Trying mutations on a minibinder for the head-to-tail stopper

The target is the head-to-tail stopper protein.

Target sequence: MEFPDTFTRIRPGRVPDEMNPRRTVRSWDAGTQEITLAGFLDSESPGEQPSATRSELVTTAVLYLADTRADVRRGDRITDGARTWDVQGFPAAPRNPFTGWQPYKVVNLQEVRG

Starting binder sequence: SIEMEAFKLALKKLFAVYLEGDNFYIAKSGKKIETEAFQKYLNEPENKKLLKKMIAKFIKKLQ

Here is the predicted structure of the unmutated complex.
Amino acid sequence: MEFPDTFTRIRPGRVPDEMNPRRTVRSWDAGTQEITLAGFLDSESPGEQPSATRSELVTTAVLYLADTRADVRRGDRITDGARTWDVQGFPAAPRNPFTGWQPYKVVNLQEVRG
Amino acid sequence: SIEMEAFKLALKKLFAVYLEGDNFYIAKSGKKIETEAFQKYLNEPENKKLLKKMIAKFIKKLQ
């Protein structure tokens, strides 16, 4: 059995800008690229910068991915079908003193306000 | 038991270690790990918390 949860990684598409058709803008509705990832979401972890004044309504989470080479980048979104998250960063996994590595990739997430 | 199966799954996914009999082994190499050292590592607060959460998820999955 793989990691217990399944997620969709959504990469935004590019569409012509209506105001300037020679440029493109991100689209969450057209041209998106989706892959399925096995993982585990820890939505109760504190964010990297807990600030009461700026992040009081912002929910952060830590995503642990089975594939250490998973194609996830800043600007991507992650969804479990109920919530959607923006990819914020890629902290190093904690060192395992018995193997010298960890069998997962860590992704910091911030909930998309809907 | 479901709890023991969930524990073994979590151990393998989080630490690349499997439990066979009374011993812990590195999954890739099969090298035996000193039991007390590994148990102490699992009892560190951040490891214990993460392990507990993963076990709970696997229990729900196995039911």

None of these binders has been made or tested, so every structure and binding effect here is a prediction.

Q: In the first trial, what does Lys28Arg do to a binder loop residue that rests against the target's Trp101?

A: Computed binding stays about level, and the starting design stands. Arginine meets the same tryptophan, probably because it is similarly long and positive. A new hydrogen bond from binder Tyr41 to target Gln102 brings no evident benefit.

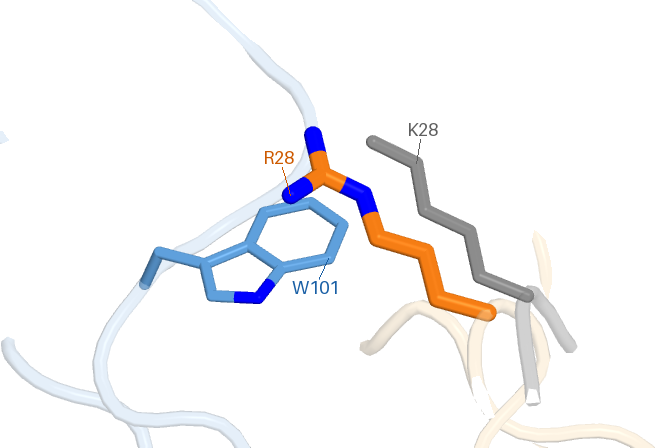
Lys28Arg beside target Trp101, with the old side chain gray, the new one orange and the target blue. These views use one predicted model apiece and draw its polar contacts as dashes; a bond that most other predictions lack is treated as absent in the text.

Q: Lys13, in the binder's first helix, touches target Glu2 and Phe3, forms a salt bridge with Glu2 and hydrogen-bonds to the backbone of Met1. How does Lys13Ala fare?

A: Computed binding goes up sharply, making this the best design so far. Alanine keeps only the Phe3 contact, and binder Leu9 eases off target Met1. A small, helix-friendly side chain may suit this spot better than lysine, whose polar bonds might not repay the cost of immobilizing it.

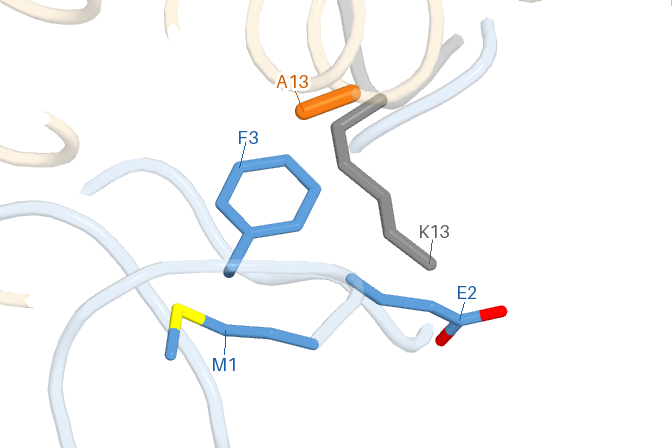
Lys13Ala with target Met1, Glu2 and Phe3.

Q: What about Ile33Glu, in a binder loop where isoleucine lies against target Phe98?

A: The variant is predicted to bind far worse, so Ile33 stays. It cannot be placed reliably on the target, leaving its contacts unknown. A charge is probably unwelcome beside the nonpolar ring.

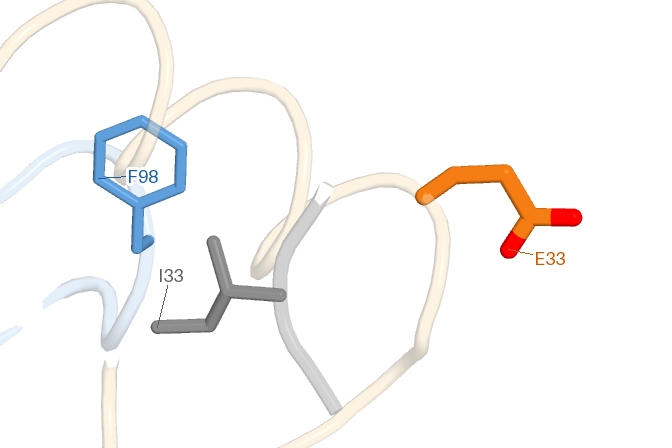
Ile33Glu laid onto the earlier design's pose, near target Phe98.

Q: The binder's Ala16 sits in a loop against target Trp101. What happens with Ala16Gly?

A: This mutation is expected to help, and it is carried forward. Glycine only grazes target Thr99, Trp101 and Pro103. Removing the methyl group may ease crowding or let the loop bend more comfortably.

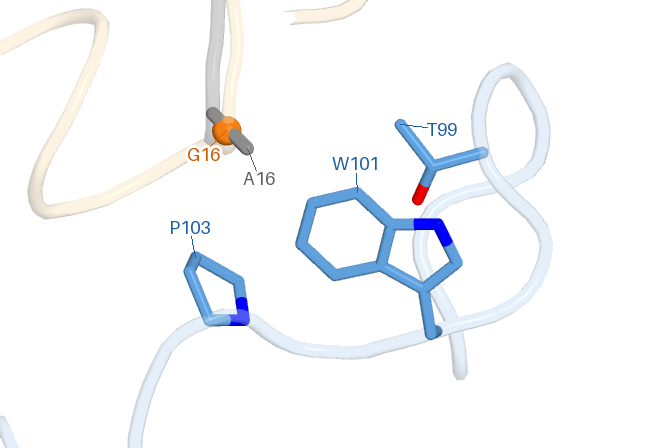
Ala16Gly with target Thr99, Trp101 and Pro103.

Q: Lys12, in the binder's first helix, just brushes target Pro103. What does Lys12Tyr do?

A: Computed binding goes down steeply, and the mutation is dropped. Tyrosine gains contact with target Met1, which does not itself explain the loss. Its rigid ring may be hard to accommodate.

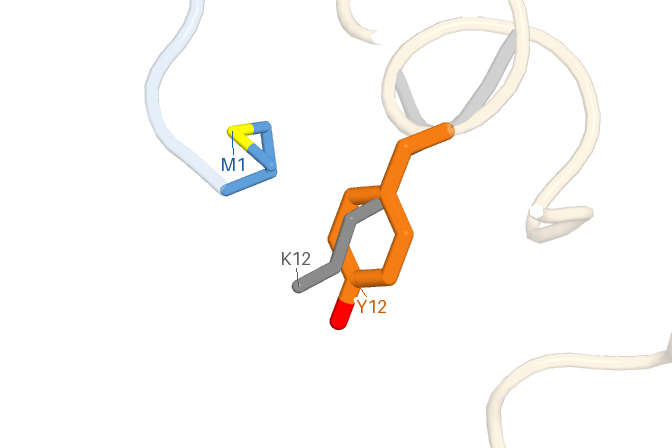
Lys12Tyr with target Met1.

Q: How does Ala13Pro work out, where the binder's alanine meets target Phe3?

A: It is expected to hurt a great deal, so alanine remains. Proline touches target Glu2 and Phe3, but binder Phe58 loses target Met1 and Phe3, and binder Lys61 also loses Met1. Proline lacks the backbone hydrogen that helices use for bonding, so it may distort the first helix and shift the fit.

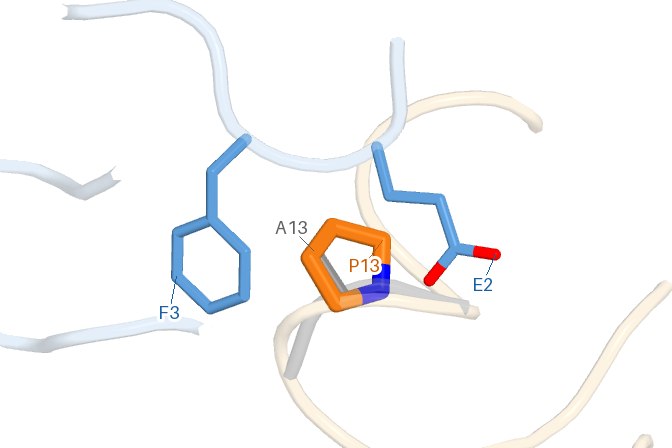
Ala13Pro with target Glu2 and Phe3.

Q: The binder's loop glycine skims target Thr99, Trp101 and Pro103. What comes of Gly16Ile?

A: This variant is predicted to bind much worse than the best design so far, and glycine is kept. Isoleucine presses against target Trp101 and Pro103, while binder Lys53 picks up target Phe40. Despite the added contact, a branched side chain likely crowds or stiffens the loop.

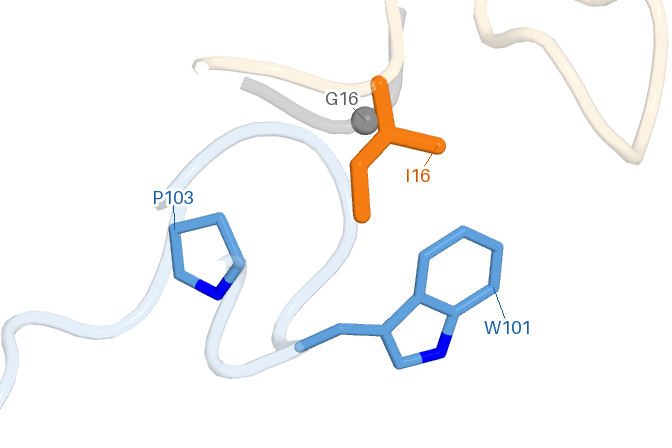
Gly16Ile with target Trp101 and Pro103.

Q: Leu9, in the binder's first helix, now hardly reaches target Met1. What is the effect of Leu9Trp?

A: Computed binding goes down, so leucine stays. Tryptophan does settle against Met1, but fitting in so large a ring may cost more than the contact returns.

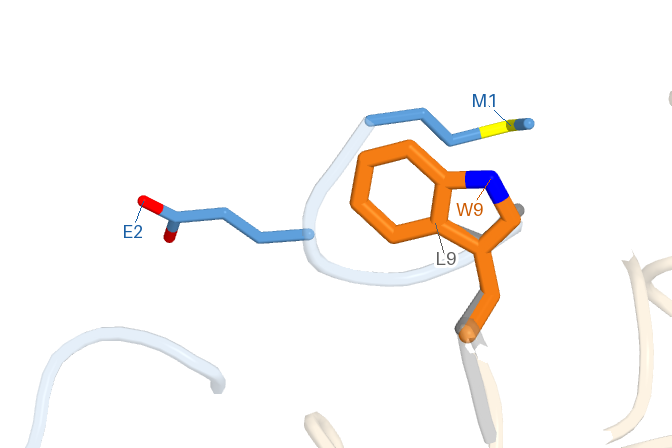
Leu9Trp with target Met1 and Glu2.

Q: What does Lys12Val do to the binder, replacing the lysine that lightly touches target Pro103?

A: Predicted binding is essentially unchanged, and valine is not adopted. It contacts target Met1, while binder Phe58 trades Met1 for target Glu2. Binder Lys61 also leaves Met1, gaining a salt bridge to Glu2 and a hydrogen bond to the backbone of target Phe3. These gains and losses may cancel.

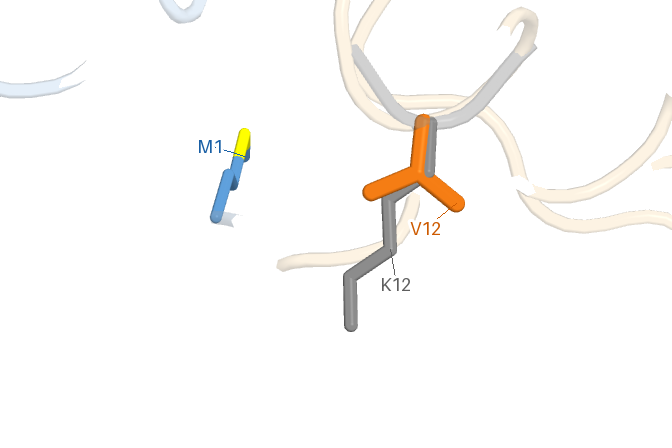
Lys12Val with target Met1.

Q: And Lys12Trp, at the same first-helix position near target Pro103?

A: A large drop in computed binding leaves lysine in place. Tryptophan contacts target Met1, as tyrosine and valine do. Since valine is tolerated, aromatic bulk is a likelier culprit than that contact or the lost charge.

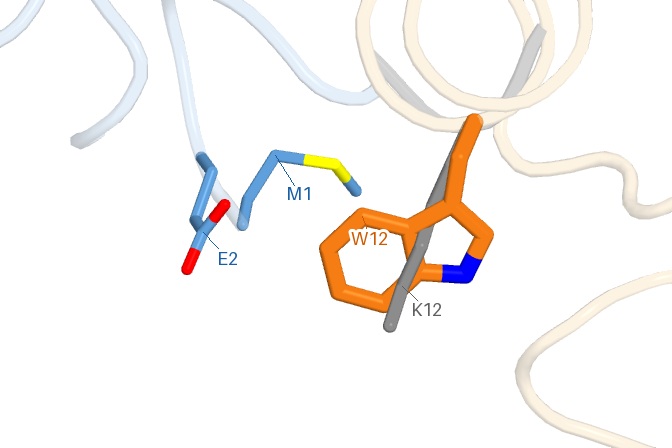
Lys12Trp with target Met1 and Glu2.

Q: Lys49, in the binder's third helix, has no lasting contact with the target. What happens with Lys49Arg?

A: The variant is predicted to bind better and becomes the best design so far. Arginine forms a salt bridge with target Asp42, perhaps because its broad charged tip reaches the carboxylate more easily. Binder Leu50 also gains contact with Asp42, and binder Lys53 with target Phe40. The binder's Glu46 ends up near Asp42, a possible repulsion that seems to be outweighed.

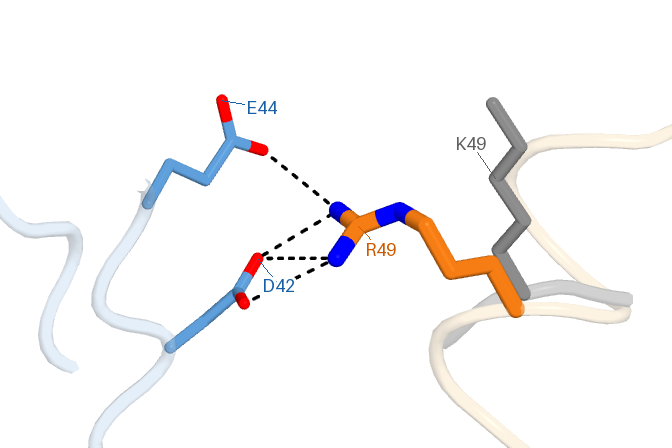
Lys49Arg with target Asp42 and Glu44.

Q: Back in the binder's first helix, what does Ala13Trp do where alanine touches target Phe3?

A: Computed binding goes down a long way, and alanine is retained. Tryptophan contacts target Glu2 as well as Phe3, but it is probably too large to sit comfortably there.

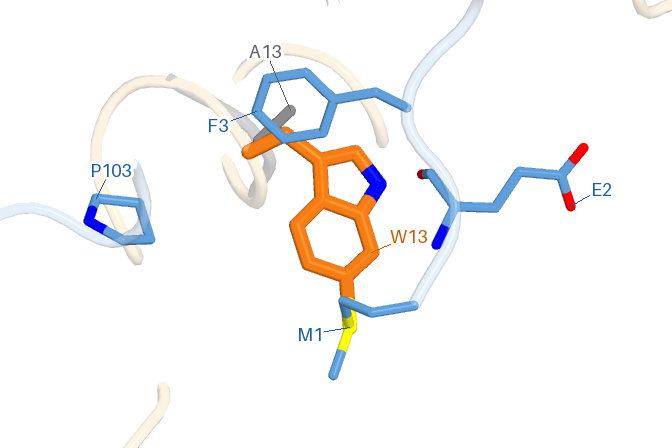
Ala13Trp with target Met1, Glu2, Phe3 and Pro103.

Q: The binder's loop residue Lys28 still leans on target Trp101. How does Lys28Arg fare in the best design so far?

A: It again makes little difference to computed binding, and lysine stays. Arginine preserves the Trp101 contact, suggesting that either long side chain can lie along the ring.

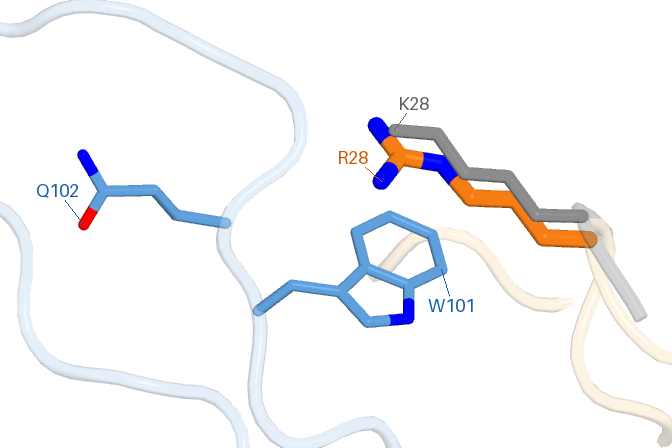
Lys28Arg with target Trp101 and Gln102.

Q: Lys57, in the binder's third helix, touches target Pro4, Asp5 and Phe40 and forms a salt bridge with Asp5. What about Lys57Ile?

A: The mutation is expected to hurt badly and is set aside. Isoleucine keeps Pro4 and Phe40 but loses Asp5, and binder Lys61 comes away from target Met1. Lysine seems to serve a double purpose here, offering a nonpolar stem and a charged tip.

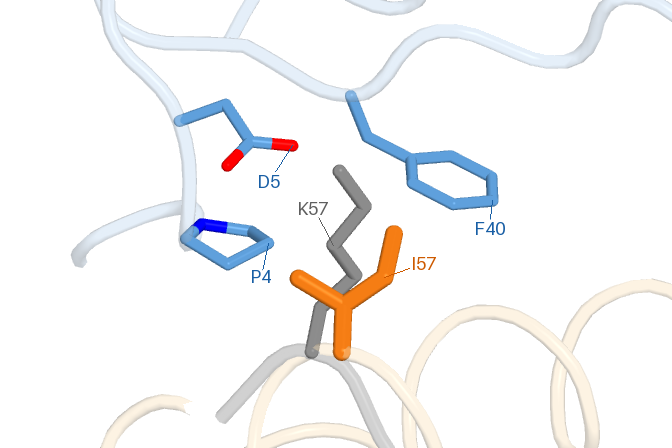
Lys57Ile with target Pro4, Asp5 and Phe40.

Q: What follows from Lys12Arg, where the binder's first helix makes glancing contact with target Pro103?

A: Computed binding holds roughly steady, so the change is not kept. Arginine brushes Pro103 just as lightly, consistent with swapping one flexible, positive side chain for another.

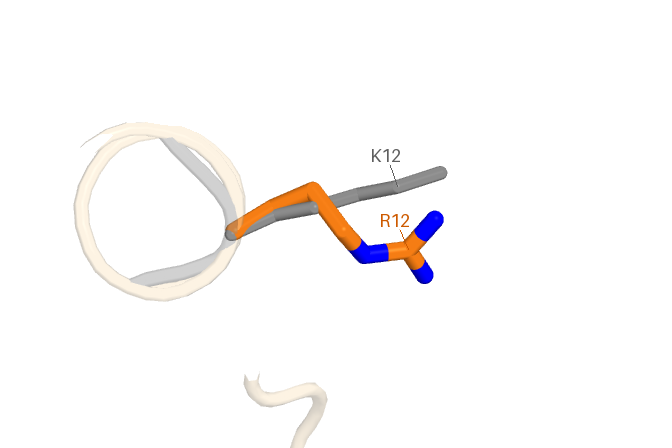
Lys12Arg, with no target residue close enough to draw.

Q: Leu50, in the binder's third helix, sits against target Asp42 and Tyr64. How does Leu50Lys do?

A: It is predicted to bind worse, and leucine remains. Lysine keeps Tyr64 but loses Asp42, forming no salt bridge despite its opposite charge. Leucine's compact, nonpolar shape probably fills this space better.

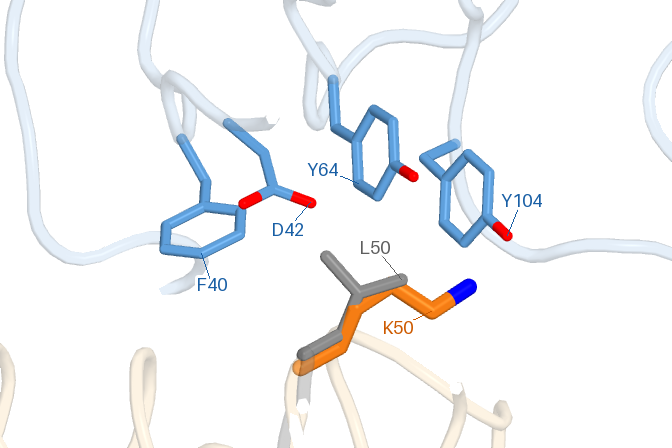
Leu50Lys with target Phe40, Asp42, Tyr64 and Tyr104.

Q: What does Ile55Ser do at a position in the binder's third helix that has no consistent target contact?

A: Predicted binding scarcely moves, and isoleucine is left in place. Serine does not engage the target either, which likely explains the indifference.

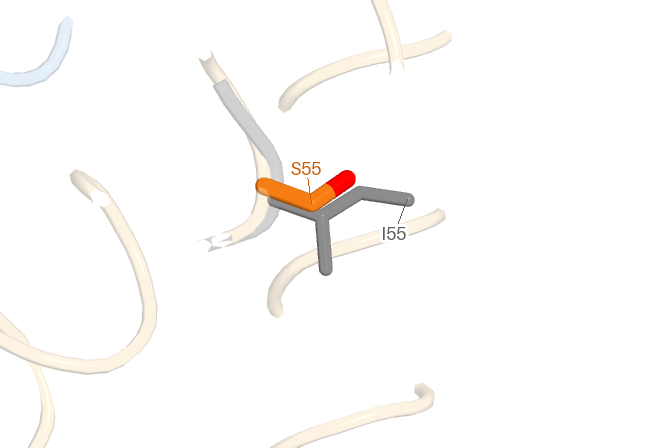
Ile55Ser, with no target residue near enough to show.

Q: Met54, in the same binder helix, nestles against target Phe3, Pro4 and Phe40. What is the effect of Met54Leu?

A: The variant is predicted to bind about equally well, so methionine stays. Leucine touches the same residues, although binder Phe58 loses target Met1. A nonpolar side chain of similar size appears to be enough.

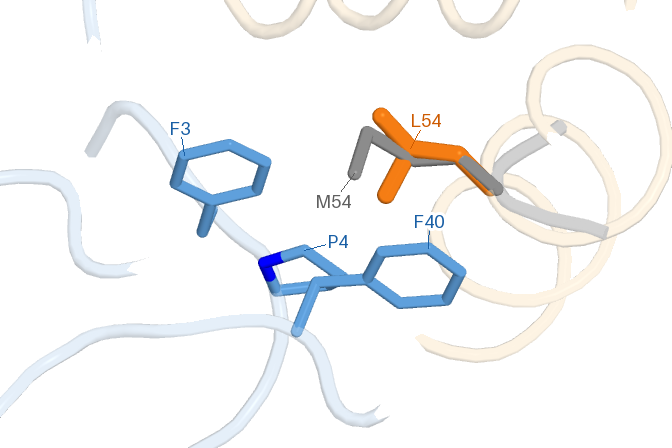
Met54Leu with target Phe3, Pro4 and Phe40.

The best design overall is Lys13Ala+Ala16Gly+Lys49Arg. It is predicted to bind far better than the starting design, and its interface is modelled with confidence.

Final binder sequence: SIEMEAFKLALKALFGVYLEGDNFYIAKSGKKIETEAFQKYLNEPENKRLLKKMIAKFIKKLQ

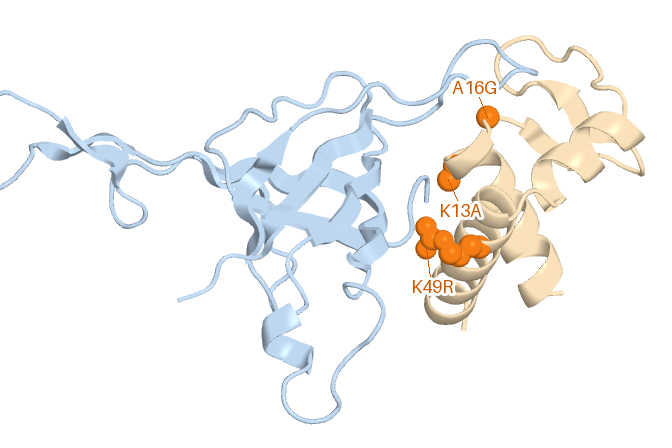
The final complex, with the target pale blue, the binder pale orange and the side chains that differ from the start as orange spheres.

Against this target, the predictions favor nonpolar cover for its aromatic residues. Binder Ile33, Ala37, Phe38 and Tyr41 gather around target Phe98, and binder Leu50 meets target Tyr64. Methionine or leucine at binder position 54 covers target Phe3, Pro4 and Phe40, with binder Phe58 alongside. Lysine or arginine serves at binder position 28 against target Trp101, and the backbone of binder Phe15 hydrogen-bonds to target Asn96. The roles of positions 15, 37, 38, 41 and 58 rest on modelled contacts alone.

The predictions also favor well-placed positive charges on the binder's third helix, with Arg49 and Lys53 facing target Asp42 and Lys57 facing target Asp5, and small residues elsewhere: alanine at binder position 13 and glycine at 16. They argue against large aromatic rings at binder positions 9, 12 and 13, proline at 13, isoleucine at 16 or 57, glutamate at 33 and lysine at 50. Around the binder's first helix and the loop after it, leaving room appears to matter more than adding contact.